# A nanobody against an alphaproteobacterial NUDIX hydrolase

The target is a NUDIX hydrolase from Alphaproteobacteria, or possibly one domain of it. Its site spans a helix and the neighboring loops and strands. All complexes here are modeled, and all binding outcomes are predicted rather than measured.

Target sequence: MQVARQIAALPFRHEDDGTVRVLLVTSREAKRWIIPKGWPWPGCDDWLGAAHEAREEAGIIGRMAPTALGSFVYEKRRSTSIIPVRVTVYLLEVTDMLDDWPEKHERQRAWFTPAEAAQAVDVPGLKAMLQSVADLARSARL

Starting nanobody: QVQLVETGGGLVQPGGSLRLSCTASGFSIKYYFLTWYRQAPGKQRELVAVIDGATGETNYTDSVRGRFTISRDNTKNMVYLQMNSLKPEDTAVYYCNVYKGSSWGQGTQVTVSS

Here is the predicted structure of the unmutated complex.
Amino acid sequence: MQVARQIAALPFRHEDDGTVRVLLVTSREAKRWIIPKGWPWPGCDDWLGAAHEAREEAGIIGRMAPTALGSFVYEKRRSTSIIPVRVTVYLLEVTDMLDDWPEKHERQRAWFTPAEAAQAVDVPGLKAMLQSVADLARSARL
Amino acid sequence: QVQLVETGGGLVQPGGSLRLSCTASGFSIKYYFLTWYRQAPGKQRELVAVIDGATGETNYTDSVRGRFTISRDNTKNMVYLQMNSLKPEDTAVYYCNVYKGSSWGQGTQVTVSS
């Protein structure tokens, strides 16, 4: 059984009080809160492809950790089937946000605490990842 | 309106060097991921190099890593590909584009032949 593979960026920023916030976007169709994600860019390292998805979907610029944070699996609905998709996730420390970006009119973006973000998303593996992000972001190198 | 025009190709001996240029007009490259692709006769277009116009981060396909360098000049709205240690298998038409761009220019022919 083959599992399809995607890549994603988990965008975060440091707050003045030492805590972190994470950035989520809405999916195009169901308007569910998710992280920016898409299919691997053929011939390109996954972490750079993830940075591209974050630029397109969320209008953000930042520093990518080239080592994956981890992965989660979700079920993607197709016309006649449901397939499992493994999503490899890379941390992105946000350094700038664009006011105009390719998918601005298709998606919302918003900042959440890790606890709020975990509550907002549906996929269990992503919830767990978001709950631990503050500790992982502190240990991630630029 | 949006245009990317490739120049700088030519005939070169194995081991030689060329520098390709890509002039972008109708948009600013600063916020886009810019690419060089190439297409040899009878083959599909393949990614060669990419640069994030905003951060300057780069990536290369394995066959060119260490020999080719992608760069950009946001002030001039230009993207470059410095090609060193050229091999016959680098022979192709080279194209510049934004990632997922639907509009391709004419490209520039690079021929590496002894």
């Amino acid at each position: 059984m083959q599992v399809a593979r995607q890549i994603a960026a988990l965008p975060f920023r440091h707050e003045d009080d030492g805590t972190v916030r994470v950035l989520l976007v809405t999916s195009r169709e169901a308007k569910r809160w998710i992280i920016p994600k898409g299919w691997p860019w053929p011939g390109c390292d996954d972490w750079l492809g993830a940075a591209h998805e974050a630029r397109e979907e969320a209008g953000i610029i930042g520093r990518m950790a080239p080592t994956a944070l981890g992965s989660f699996v979700y079920e993607k609905r197709r016309s006649t089937s449901i397939i499992p998709v493994r999503v490899t996730v890379y941390l992105l420390e946000v350094t700038d946000m664009l006011d105009d970006w390719p998918e601005k009119h298709e998606r919302q973006r918003a900042w959440f605490t890790p606890a709020e973000a975990a509550q907002a998303v549906d996929v269990p593996g992503l919830k767990a990842m978001l709950q631990s992000v503050a500790d992982l972001a502190r240990s991630a190198r630029l | 309106q949006v245009q990317l025009v490739e120049t700088g190709g030519g005939l070169v001996q194995p081991g030689g060097s060329l520098r390709l240029s890509c002039t972008a007009s109708g948009f600013s490259i600063k916020y886009y991921f810019l690419t060089w692709y190439r297409q040899a006769p009878g083959k599909q277009r393949e990614l060669v190099a990419v640069i994030d116009g905003a951060t300057g981060e780069t990536n290369y396909t394995d066959s060119v890593r260490g020999r080719f360098t992608i760069s950009r000049d946001n002030t001039k709205n230009m993207v470059y590909l410095q090609m060193n240690s050229l091999k016959p298998e680098d022979t192709a038409v080279y194209y510049c584009n934004v990632y997922k761009g639907s509009s391709w220019g004419q490209g520039t022919q690079v021929t590496v032949s002894s």

Numbering runs sequentially along each chain, without an antibody scheme. The target's helix presents Trp47, Leu48, His52, Glu53 and Arg55. A loop carries Trp41 through Asp45, and a strand carries Ile61 through Met64.

Each design modifies the working design, the best so far, and is compared with it. Substituted residues belong to the binder, and their partners to the target.

## CDR2 along the strand

Q: Thr55 grazes Arg55, Ile61 and Gly62, while Thr58 grazes Leu48. Is Thr55Asn/Thr58Met predicted to bind better, worse or the same?

A: Far worse. Asn55 hydrogen-bonds to the Gly62 backbone, and Met58 still only brushes Leu48. These contacts do not explain the loss.

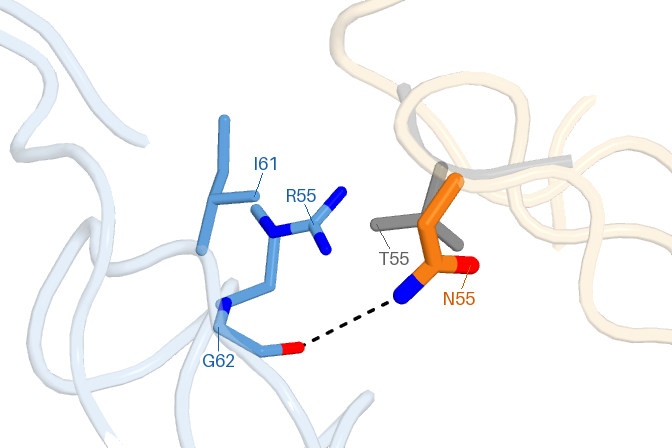
Thr55Asn near the target's Arg55, Ile61 and Gly62, with the old side chain gray, the new one orange and target residues blue. These views use one predicted model apiece and draw its polar contacts as dashes; a bond that most other predictions lack is treated as absent in the text.

Q: Glu57 lightly touches Trp47 and Leu48, and Thr58 skims Leu48. Gain, loss or no change from Glu57Gln/Thr58Ser?

A: A predicted gain, and this becomes the working design. Gln57 lies against Trp47 and Met64 and hydrogen-bonds to the Met64 backbone, while Ser58 stays peripheral. A neutral amide can donate a hydrogen bond and is easier to bury than a carboxylate, which may help, though neither substitution is tested alone.

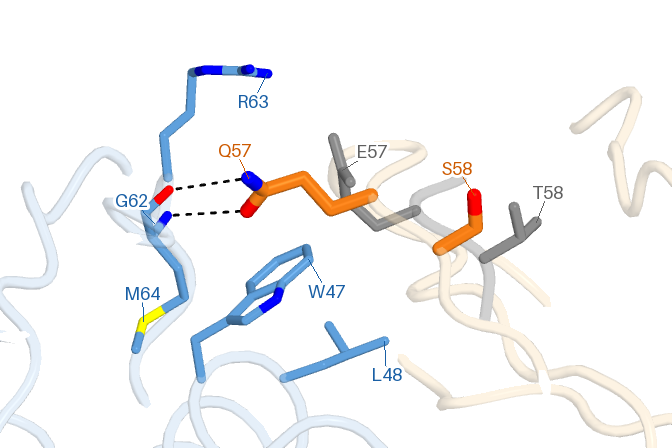
Glu57Gln/Thr58Ser beside the target's Trp47, Leu48 and Met64.

## CDR1, CDR2 and CDR3 around the helix

Q: Tyr31 makes a backbone hydrogen bond to Arg55 and rests on Leu98. Tyr99 packs against Trp41 and His52. Is Tyr31Asp/Tyr99Leu harmful or helpful?

A: Harmful, the model suggests. Leu99 keeps both partners, and the binder's Tyr37 gains a hydrogen bond to Trp41. Asp31, however, loses Leu98 and its bond to Arg55, which may account for the decline.

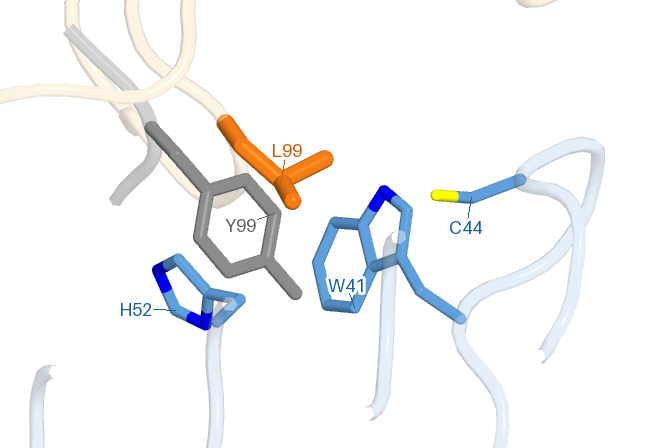
Tyr99Leu beside the target's Trp41, Cys44 and His52.

Q: Thr55 sits loosely by Ile61, Gly62 and Arg63. How does Thr55Asp affect affinity?

A: Predicted affinity falls sharply. No reliable pose emerges, so new contacts cannot be read. Threonine's branched shape may matter here, or a charge may be poorly tolerated against the strand.

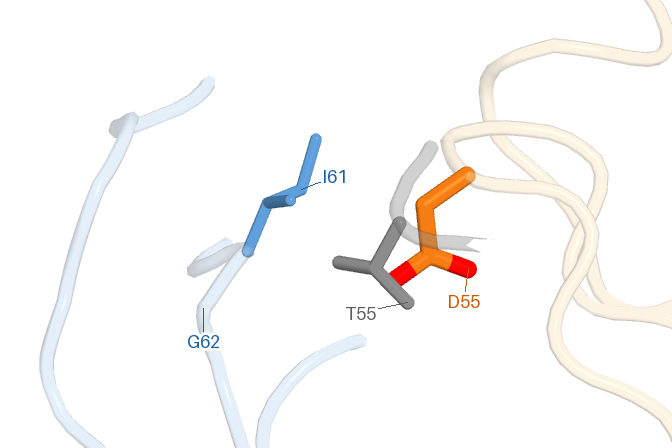
Thr55Asp near the target's Ile61 and Gly62.

Q: Tyr31 meets Arg55 and Leu98, and Thr55 skims the strand. Is Tyr31Asp/Thr55Ser a poorer binder than the working design?

A: Yes, a much poorer one in the model. Asp31 only grazes Arg55, and Ser55 only Gly62. Serine keeps threonine's hydroxyl but lacks its methyl, so lost nonpolar surface at either position could contribute.

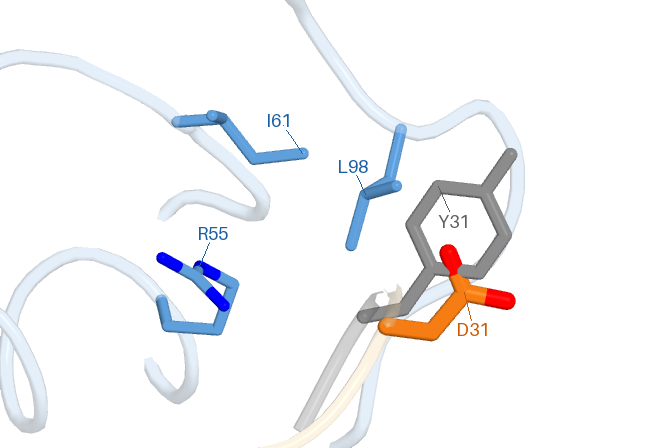
Tyr31Asp near the target's Arg55, Ile61 and Leu98.

Q: Phe33 covers Leu48, Ala51, His52 and Arg55, and Tyr99 meets Trp41 and His52. With Phe33Leu/Tyr99Leu, is binding predicted to drop?

A: No, it stays about level, and the working design stands. Leu33 retains only Leu48 and His52, and the binder's Tyr31 loses its bond to Arg55. Leu99 adds Cys44, and the binder's Tyr37 again bonds to Trp41. Losses and gains may cancel.

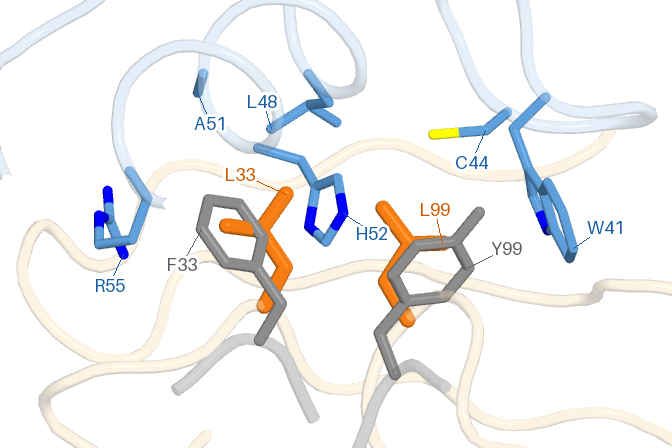
Phe33Leu/Tyr99Leu among the target's Trp41, Leu48, His52 and Arg55.

Q: Tyr31 contacts Arg55 and Leu98, while Thr35 brushes Trp41. Is Tyr31Gly/Thr35Leu expected to bind better, worse or the same?

A: Far worse. Gly31 loses Leu98 and the hydrogen bond, and the larger Leu35 gains no real hold on Trp41. Glycine may loosen CDR1, but either substitution could be responsible.

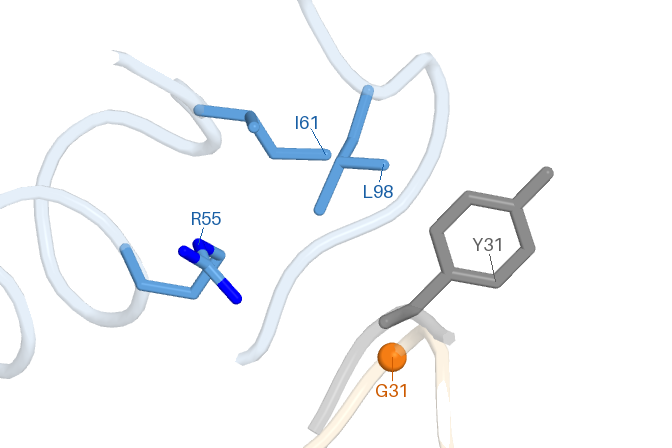
Tyr31Gly near the target's Arg55, Ile61 and Leu98.

Q: Tyr99 lies against Trp41 and His52. Gain, loss or no change from Tyr99Phe?

A: A predicted loss. Phe99 lacks only the hydroxyl and keeps the same partners, so the contacts offer no explanation.

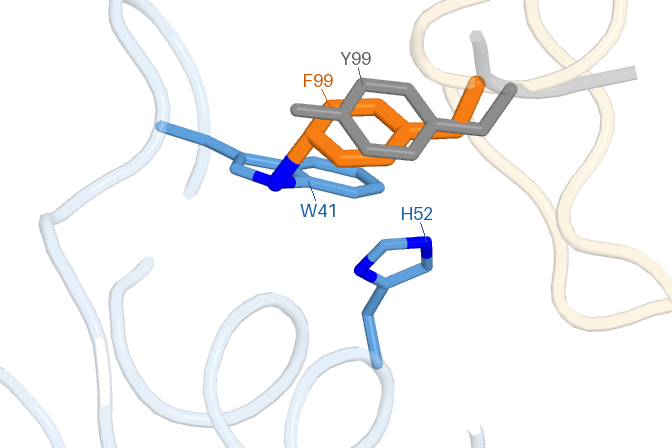
Tyr99Phe beside the target's Trp41 and His52.

Q: Gln57 packs against Trp47 and Met64 and bonds to the latter's backbone, while Tyr99 meets Trp41 and His52. Is Gln57Met/Tyr99Leu harmful or helpful?

A: Neither, by prediction, so it is not kept. Met57 trades the hydrogen bond for added packing on Leu48, which the binder's Phe33 loses. Leu99 keeps its partners, and the binder's Tyr37 bonds to Trp41. The tie could hide opposing effects.

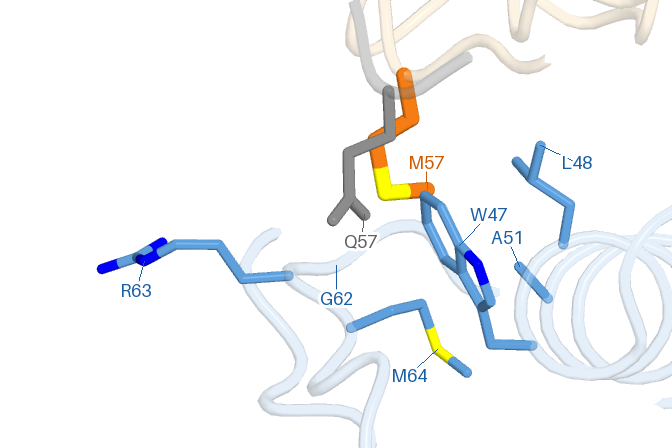
Gln57Met beside the target's Trp47, Leu48 and Met64.

## CDR2 from the Asp45 loop to the strand

Q: Asn59 rests against Cys44, Asp45 and Leu48. What does Asn59His do to affinity?

A: Predicted affinity decreases. His59 hydrogen-bonds to Asp45 and to the backbones of Gly43 and Asp45, but leaves Leu48. The ring may fit less well than a compact amide, and bonds at a surface must compete with water.

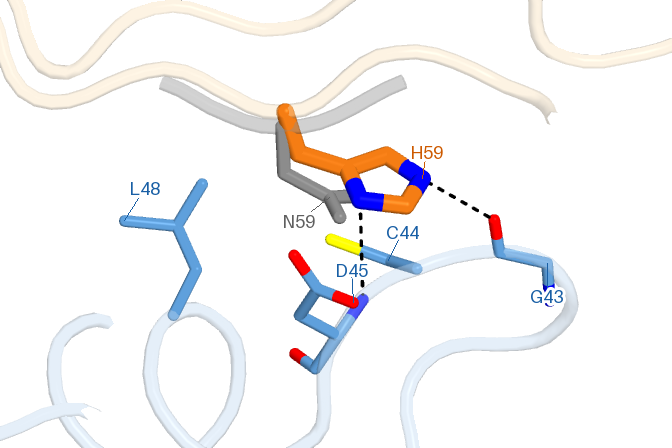
Asn59His among the target's Gly43, Cys44, Asp45 and Leu48.

Q: Thr55 skims the strand, and Gln57 holds Trp47 and Met64. Is Thr55Gly/Gln57Arg a poorer binder?

A: Yes, it is predicted to be far poorer, and the model cannot place it reliably. Glycine removes the branched side chain, while arginine brings length and charge to a largely nonpolar patch. Either could disrupt the fit.

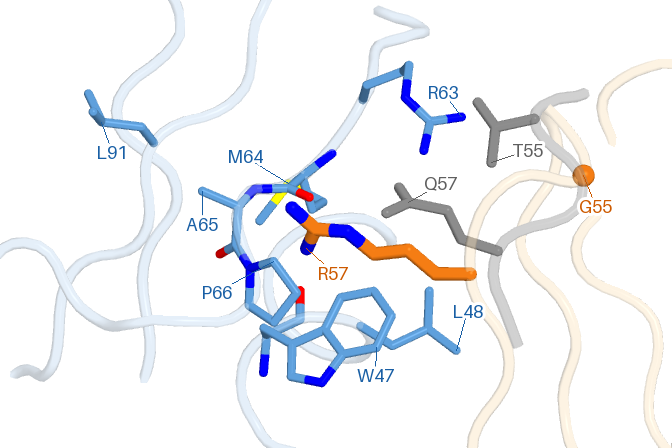
Thr55Gly/Gln57Arg laid onto the working design's pose, near the target's Trp47, Arg63 and Met64.

Q: Tyr31 bonds to Arg55 and rests on Leu98, and Thr55 grazes Ile61 through Arg63. With Tyr31Asp/Thr55Val, is binding predicted to drop?

A: No, it is predicted to rise, and both substitutions join the working design. Asp31 gives up Leu98 but keeps the backbone bond to Arg55. Val55 packs against Gly62 and makes a backbone hydrogen bond to Arg63. Valine has threonine's shape with a methyl replacing the hydroxyl, which may seat it more closely. The earlier losses with Asp31 point toward valine, though its effect is not isolated.

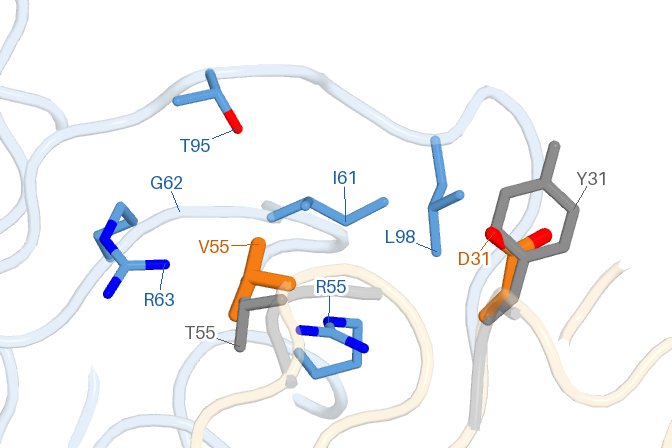
Tyr31Asp/Thr55Val near the target's Arg55, Gly62, Arg63 and Leu98.

Q: Ala54 sits on Ile61, and Asn59 now lies against Asp45 and Leu48. Is Ala54Gln/Asn59Tyr predicted to bind better, worse or the same?

A: Far worse, with no dependable pose. Both side chains grow at positions already touching the target, so crowding is a plausible cause.

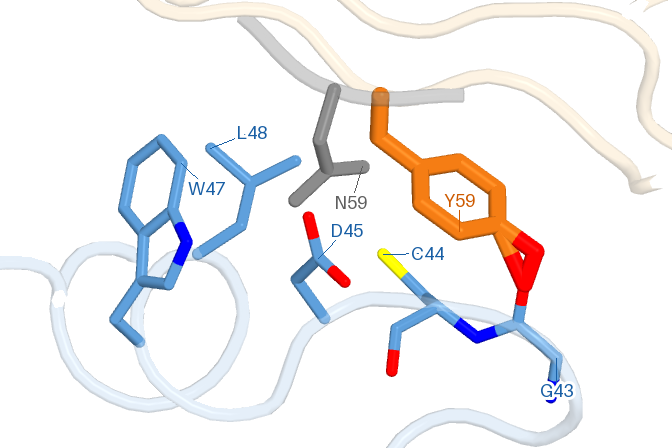
Asn59Tyr near the target's Cys44, Asp45, Trp47 and Leu48.

## The Trp41–Asp45 loop and His52

Q: Asn59 contacts Asp45 and Leu48, and Tyr99 contacts Trp41 and His52. Gain, loss or no change from Asn59Asp/Tyr99Phe?

A: A large predicted loss. Asp59 packs against Trp47 and Asp45, bringing negative charges together. Phe99 adds Cys44, and the binder's Lys100 gains a salt bridge to Glu53. Repulsion probably contributes, but Tyr99Phe also fares worse alone.

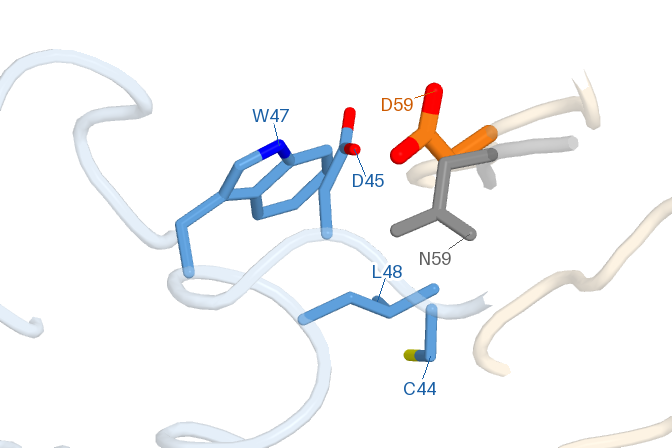
Asn59Asp near the target's Cys44, Asp45, Trp47 and Leu48.

Q: Tyr99 still rests on Trp41 and His52. Is Tyr99Leu alone harmful or helpful?

A: Helpful, by prediction, and it is kept. Leu99 holds the same partners. The binder's Lys100 gains packing on both and a salt bridge to Glu53, while its Thr35 and Val50 leave Trp41. Leucine may fit here better than a flat ring. Lys100 makes the same gains in the Asn59Asp/Tyr99Phe design, so they do not guarantee improvement.

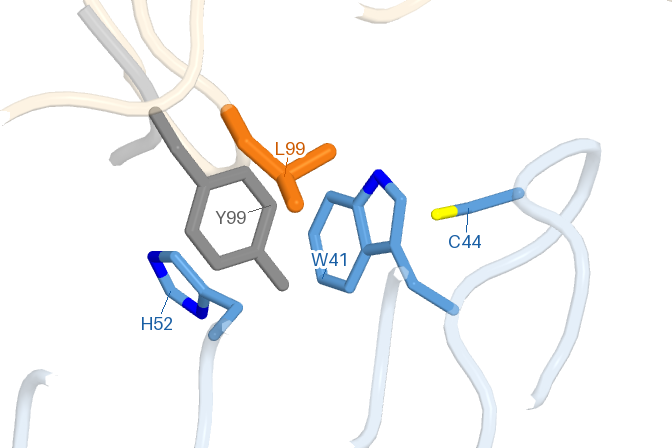
Tyr99Leu beside the target's Trp41, Cys44 and His52.

## What the target wants

The best design carries Tyr31Asp/Thr55Val/Glu57Gln/Thr58Ser/Tyr99Leu. It is predicted to bind far better than the start, with a confidently modeled interface.

Final sequence: QVQLVETGGGLVQPGGSLRLSCTASGFSIKDYFLTWYRQAPGKQRELVAVIDGAVGQSNYTDSVRGRFTISRDNTKNMVYLQMNSLKPEDTAVYYCNVLKGSSWGQGTQVTVSS

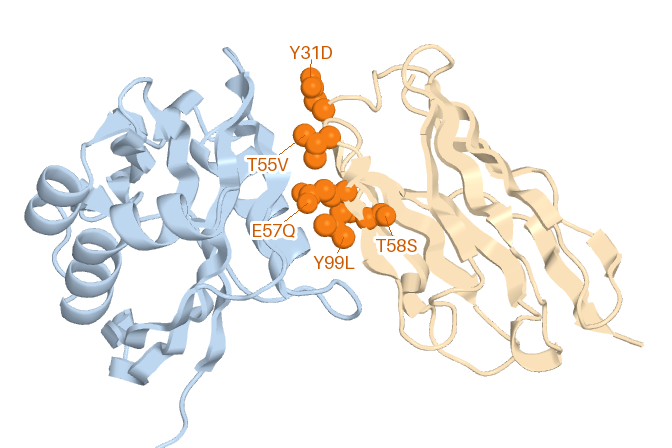
The final complex, with the target pale blue, the binder pale orange and side chains that differ from the start as orange spheres.

Along the target's strand, the predictions favor a small, branched, nonpolar residue at binder position 55, with Ala54 against Ile61. They favor a neutral side chain at 57, with glutamine covering Trp47 and bonding to the Met64 backbone.

On the helix, the binder's Phe33 supplies broad packing, while its Asp52 and Lys100 pair with the target's Arg55 and Glu53. Position 31 contributes a backbone bond and can do without tyrosine when Val55 is present.

At the loop, the predictions favor leucine at binder position 99, against Trp41 and His52, and a compact neutral amide at 59, beside Asp45. The framework helps too, with Tyr37 bonding to Trp41 and Leu47 covering Gly43 and Cys44.

They disfavor aspartate at 55, histidine at 59 and phenylalanine at 99. Asparagine, serine or glycine at 55, aspartate or tyrosine at 59, glycine at 31, glutamine at 54 and arginine at 57 also look risky, though these appear only in paired substitutions.